Designing a minibinder for an HxlR-type helix-turn-helix protein

How can a small helical protein grip a surface that mixes charged side chains, nonpolar patches and exposed backbone? Burying nonpolar atoms is generally favorable, but polar groups that lose their water need new partners. That is the problem at this site on the target, an HTH hxlR-type domain-containing protein from Bacteroidales.

Target sequence: MYVKKNPMDYSDCPVRIAIDVLSSSWNAWLISEISKGVVRPCDLQRSISIAPKRVLTKQLGELEKMGILEKKVYPVLPLKVEYSLTEAGKGLIPIIDQMWQWGDHYKEDYINNTKLI

Starting binder, 71 residues: PPPSRAEQEAAYLRALELAYDVIEHGDGKRPELRSAMRELARVGTQEQIDSMLDVLFPYHDLPDEFARILQ

A model of the two together, with the target as the first chain:
Amino acid sequence: MYVKKNPMDYSDCPVRIAIDVLSSSWNAWLISEISKGVVRPCDLQRSISIAPKRVLTKQLGELEKMGILEKKVYPVLPLKVEYSLTEAGKGLIPIIDQMWQWGDHYKEDYINNTKLI
Amino acid sequence: PPPSRAEQEAAYLRALELAYDVIEHGDGKRPELRSAMRELARVGTQEQIDSMLDVLFPYHDLPDEFARILQ
Repeated sequence: MYVKKNPMDYSDCPVRIAIDVLSSSWNAWLISEISKGVVRPCDLQRSISIAPKRVLTKQLGELEKMGILEKKVYPVLPLKVEYSLTEAGKGLIPIIDQMWQWGDHYKEDYINNTKLI
Repeated sequence: PPPSRAEQEAAYLRALELAYDVIEHGDGKRPELRSAMRELARVGTQEQIDSMLDVLFPYHDLPDEFARILQ
């Protein structure tokens, strides 16, 4: 089944919603880290140190706008900013886990098949 | 000598006040914010620095500017 790039037509293939959420470079990694308790922007950046800061900033904002994450600012000093998963975001965790397991299982075959050795 | 707790708190609160002013009202006090960021980088605790990075994180080039100052 081919999924069109048209967010207004999800009725035919709701799988496209998960694909759209997870398509950006760091979204699956960000969601996974937040589920493990890495919830502050500074700690997320340290955990995903190869990711450019502007890209992580943009992707966290997009995940928030999509309703996958929530941001909370705690009224303590120094101020503490934390992300958390929404119910929709929590629902993605088992999907991401299965994608990881599948990728781990087939990674050598994939690498060998795409090298054109 | 090591910075006092009061000096650290004052540096943090000054930087925080200026950060919100620049975020809400534009770059009029950007030079003052830059000076406050330098002072916080010099005397602040790691938690105060991390808190400021988190506050600035969503706002355009402010996180990059503070990161350059921390170097």

All structures and outcomes here are predictions, with no measured affinities behind them. Each round makes one substitution in the parent sequence, meaning the best binder so far.

1. What does S35A do in binder helix 2? It leaves the score about level. Neither serine nor alanine keeps a lasting contact with the target, so the hydroxyl appears to contribute little to the interface. The starting design remains the parent sequence.

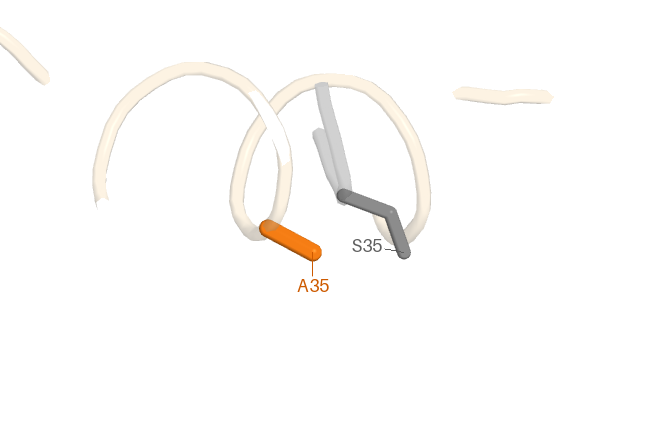
S35A is shown with the old side chain gray and the new one orange; target residues, blue in close-ups, are too distant to appear. Here and below, any dashes link polar atoms that lie close in one sampled model; the discussion ignores those that don't recur across predictions.

2. How does L16E fare in helix 1? The calculation strongly disfavors it. Leu16 rests against Leu79 in a target loop, whereas the glutamate variant has no reliably predicted placement. A charged group probably pays too much to shed its water beside a nonpolar side chain. Leu16 stays.

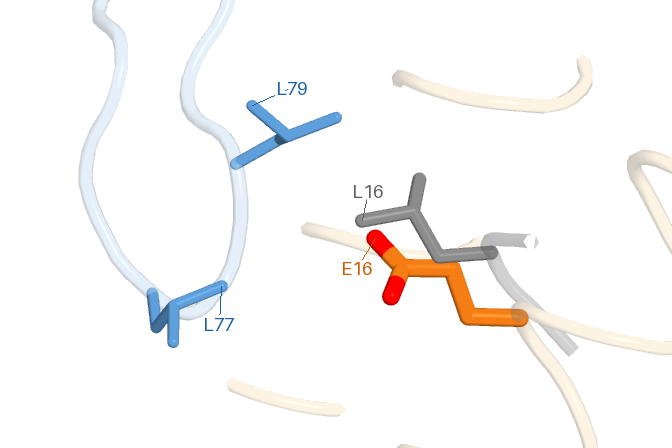
L16E is shown beside target Leu77 and Leu79.

3. What follows from S51D in helix 3? The variant is far inferior by the score. Ser51 lies against target Pro78 and hydrogen-bonds to the backbone of target Leu79; with aspartate, no trustworthy pose emerges. A larger, charged side chain that cannot donate a hydrogen bond may be unable to reproduce that fit. The parent sequence keeps serine.

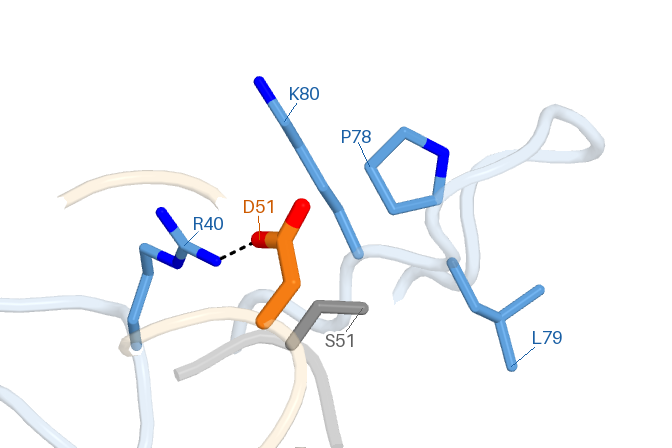
S51D is shown with target Arg40, Pro78, Leu79 and Lys80.

4. Does D61N, which removes a charge from helix 4, make a difference? The calculation is essentially indifferent. Neither side chain steadily touches the target. Binder Asp64 loses its salt bridge to target Arg54, suggesting that this pairing is dispensable. The substitution is not kept.

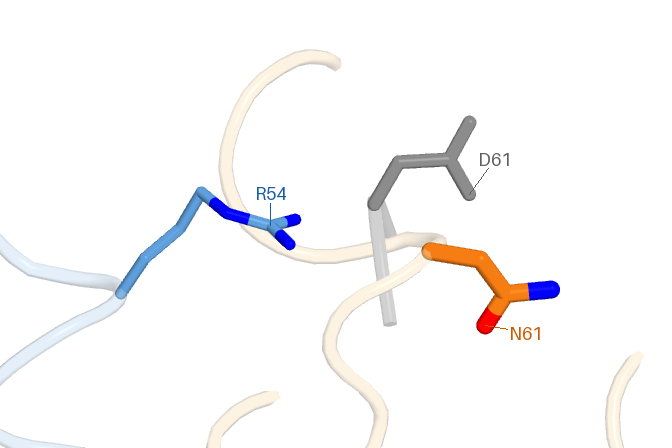
D61N is shown near target Arg54.

5. What happens when F57I replaces an aromatic ring in helix 3? The score is about unchanged. Phe57 nestles among target Pro41, Lys53, Leu56, Thr57 and Leu60. Isoleucine packs against target Pro41 and Gln45 and preserves the backbone hydrogen bond to target Thr57. Among other shifts, binder Leu53 meets target Cys42 and binder Asp54 gains a hydrogen bond to the backbone of target Val81, which may offset the missing ring. Phe57 is retained.

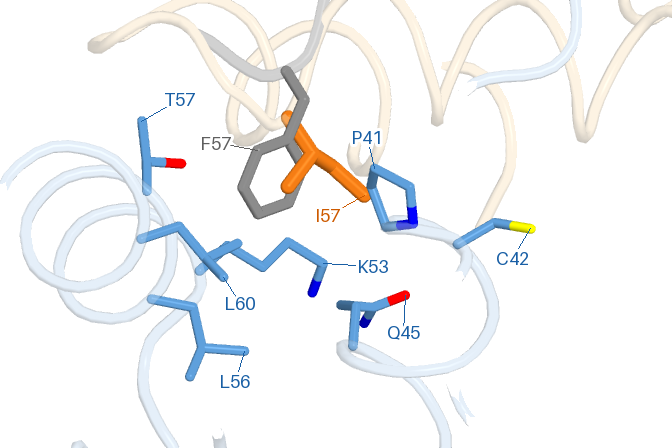
F57I is shown among target Pro41, Cys42, Gln45, Lys53, Leu56, Thr57 and Leu60.

6. How does S51W compare with the parent sequence? It is heavily disfavored by the calculation and is dropped. The complex can no longer be modelled with confidence. The bulky indole probably cannot fit where serine tucks against target Pro78 and reaches the backbone of target Leu79.

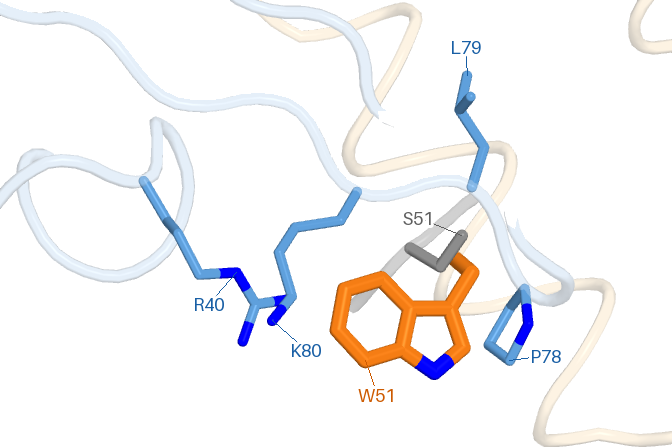
S51W is shown with target Arg40, Pro78, Leu79 and Lys80.

7. What is the effect of D54L in helix 3? By the score, it is much inferior. Asp54 forms a salt bridge with target Arg40, hydrogen-bonds to the backbone of target Cys42, and lies against target Pro41, Cys42 and Val81. Leucine has a similar branched shape but can make neither polar interaction, a likely reason why its placement is uncertain. Asp54 stays.

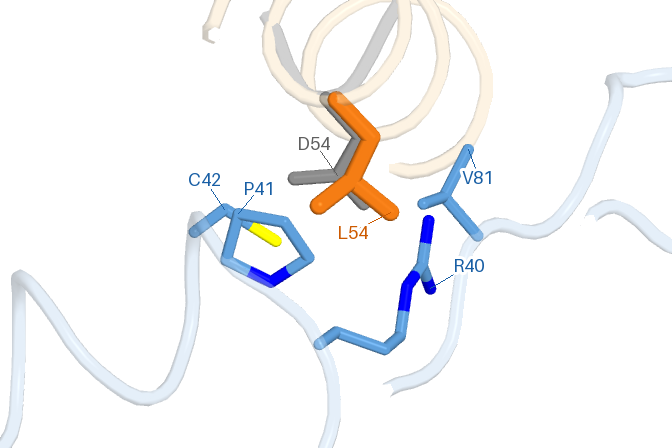
D54L is overlaid on the parent's pose beside target Arg40, Pro41, Cys42 and Val81.

8. Does adding a charge to helix 3 through Q48E matter? The two designs are roughly tied by the score. Glutamine and glutamate both lean on target Pro78, a contact that seems to depend on their shared shape more than on charge. The parent sequence is unchanged.

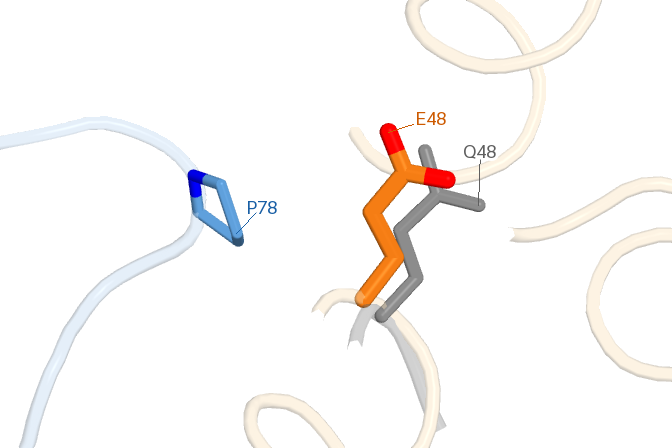
Q48E is shown beside target Pro78.

9. What comes of H60E in helix 4? The calculation has no clear preference. His60 only grazes target Arg54, while glutamate packs against it without forming a salt bridge. Binder Asp64 meanwhile loses its bridge to that arginine, so gain and loss may cancel. The substitution is not carried forward.

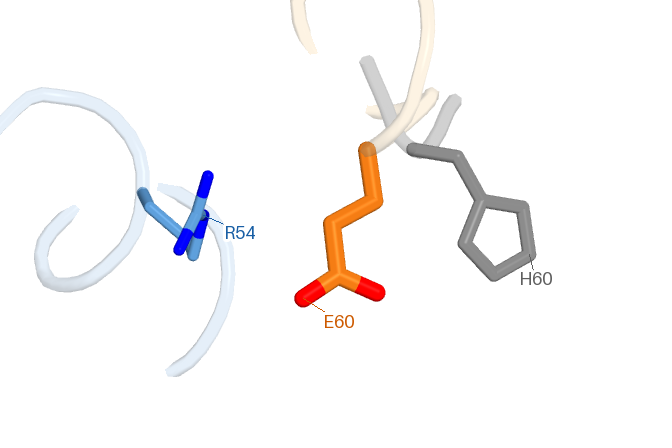
H60E is shown beside target Arg54.

10. What does trimming a side chain with S51A do? It makes the design far inferior by the score, and no dependable pose is found. Alanine is smaller than serine, so crowding is an unlikely cause. The result points instead to the hydroxyl and its hydrogen bond to the backbone of target Leu79. Serine stays.

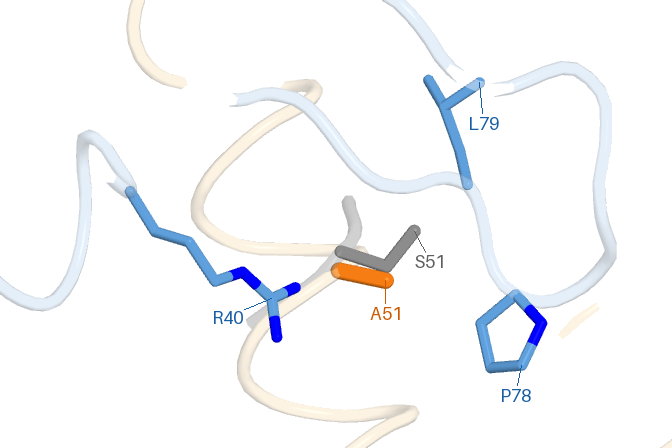
S51A is shown with target Arg40, Pro78 and Leu79.

11. How does A67Y fare in helix 4? It is favored by the calculation. Alanine scarcely reaches target Lys53, whereas tyrosine packs against it, plausibly because a broad ring suits lysine's hydrocarbon stem. Binder Pro63 gives up its contact with that lysine, and binder Leu53 gains one with target Cys42. A67Y joins the parent sequence.

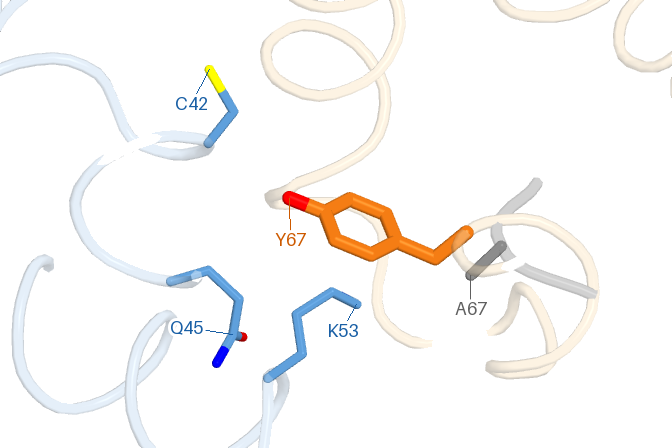
A67Y is shown with target Cys42, Gln45 and Lys53.

12. What does S51L do to this new parent sequence? The calculation disfavors it by a wide margin. Leucine still touches target Pro78, as binder Val55 now does, but serine's hydrogen bond is gone. Binder Tyr12, Leu16 and Tyr20 also lose their contacts with target Leu79. The extra bulk seems to disturb the wider fit around the loop, and Ser51 is kept.

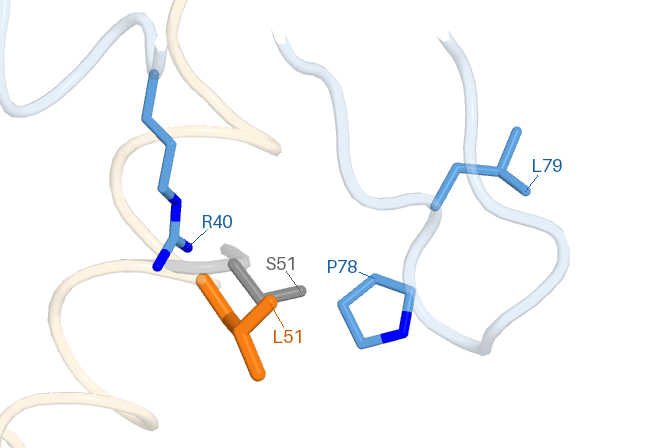
S51L is shown with target Arg40, Pro78 and Leu79.

13. Where does D54T, with its small polar side chain, stand? It is greatly inferior by the score and is set aside, with no convincing model of the complex. Threonine can form hydrogen bonds, but it lacks the charge that pairs with target Arg40 and may not reach the backbone of target Cys42. Polarity alone appears insufficient.

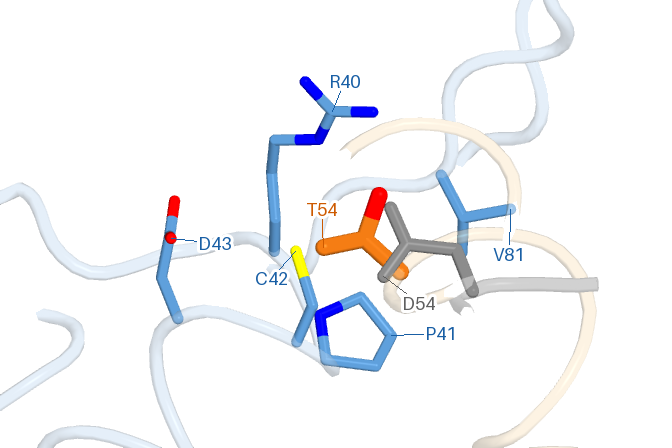
D54T is overlaid on the parent's pose beside target Arg40, Pro41, Cys42, Asp43 and Val81.

14. What results from H60D? The variant is superior by the score. In the current parent sequence His60 rests on target Thr57; aspartate instead forms a salt bridge with target Lys53 and packs against target Arg54. Its short side chain may position the charge better than glutamate does in round 9, although that variant lacks Tyr67, so length is not the only difference. H60D is carried forward.

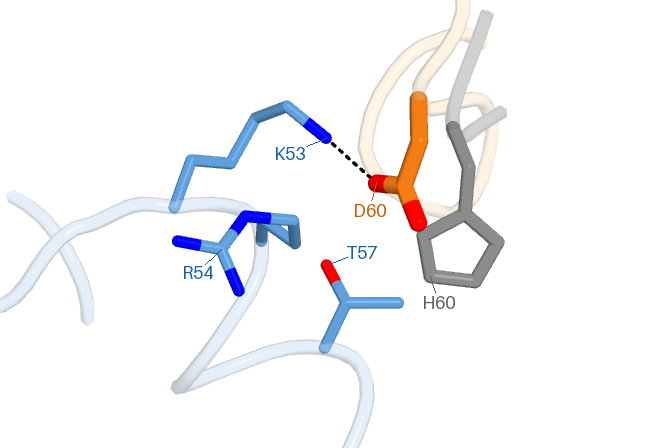
H60D is shown with target Lys53, Arg54 and Thr57.

15. How does the design respond to F57V? The substitution is disfavored by the calculation. Valine touches target Pro41, Thr57, Leu60 and Tyr83, but loses the packing on target Lys53 and Leu56, along with the backbone hydrogen bonds that this parent makes to target Lys53 and Thr57. Valine may be too small for the patch, whereas the larger isoleucine is tolerated, albeit in an earlier parent sequence. Phe57 remains.

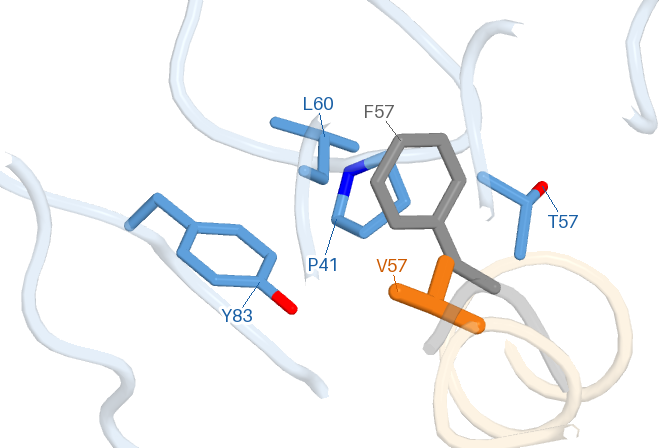
F57V is shown with the old binder overlaid on the new pose, beside target Pro41, Thr57, Leu60 and Tyr83.

16. What does P63W do in helix 4? The calculation favors it. Pro63 has no persistent target contact at this stage, while tryptophan lies against target Lys53, taking over from binder Tyr67. Binder Asp60 adds a salt bridge to target Arg54 and binder Leu13 meets target Leu77, though binder Leu53 leaves target Cys42. Both the large ring and the removal of proline's backbone constraint could contribute. P63W enters the parent sequence.

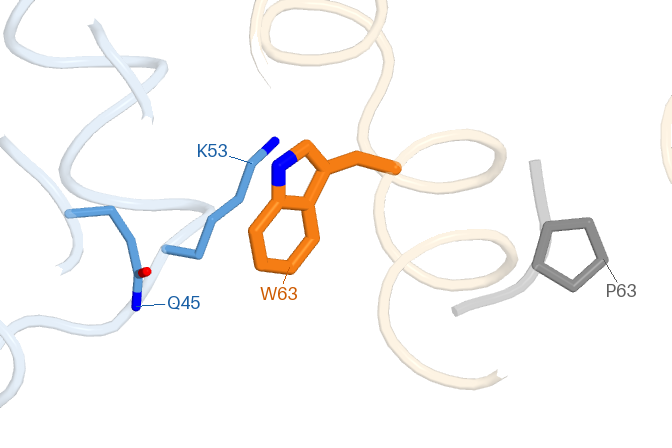
P63W is shown with the old binder overlaid on the new pose, beside target Gln45 and Lys53.

17. How does D54V compare? It is far inferior by the score, and its position on the target is unresolved. Valine offers neither a charge for target Arg40 nor a side-chain acceptor for the backbone of target Cys42. As with leucine and threonine, the missing carboxylate is the likely cause. Asp54 is retained.

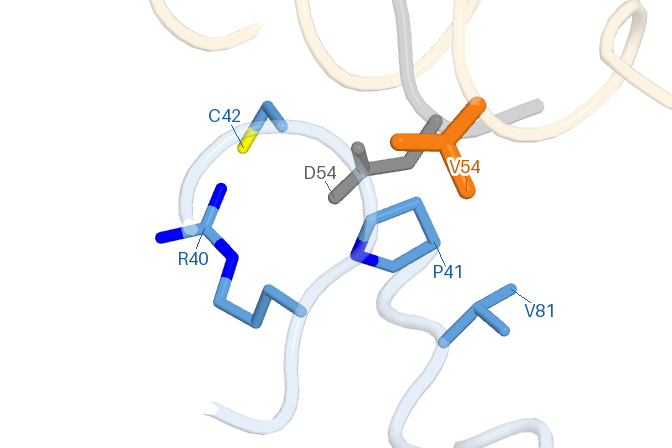
D54V is shown with target Arg40, Pro41, Cys42 and Val81.

The best design combines A67Y, H60D and P63W. It is far superior to the start by the score, and its interface is predicted with confidence.

Final sequence: PPPSRAEQEAAYLRALELAYDVIEHGDGKRPELRSAMRELARVGTQEQIDSMLDVLFPYDDLWDEFYRILQ

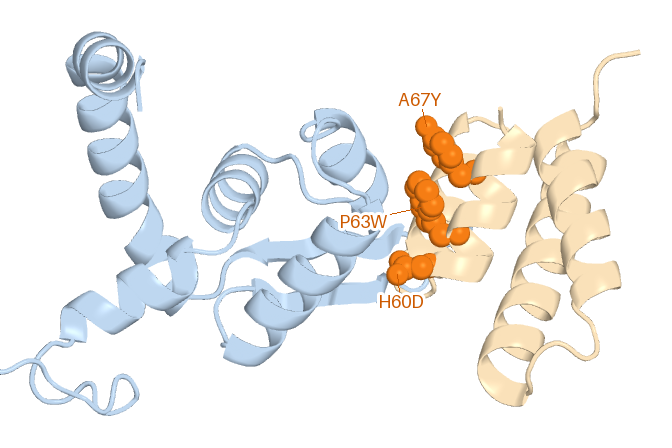
The final complex is shown with the target pale blue, the binder pale orange, and the side chains from H60D, P63W and A67Y as orange spheres.

What does this target want from a binder? The predictions favor precise polar contacts from helix 3: a small hydroxyl at binder position 51 for the backbone of target Leu79, and a carboxylate at 54 for target Arg40 and the Cys42 backbone. They also favor nonpolar cover for target Leu79, supplied by binder Leu16. Binder Tyr12, Leu13, Tyr20 and Val55 surround the same loop, and binder Glu47 and Asp50 pair with target Arg40 and Arg46 respectively, though no round tests these positions.

Along the target helix bearing Lys53 and Arg54, the predictions favor a sizeable hydrophobic side chain at binder position 57, aspartate at 60 and tryptophan at 63. Tyrosine at 67 helps when introduced, but has no steady contact in the final model, so its continuing value is uncertain. The substitutions tried at binder positions 35, 48 and 61 matter little. For predicted binding, the changes to avoid are a negative charge at 16, replacing the serine at 51, removing the carboxylate at 54 and shrinking 57 to valine.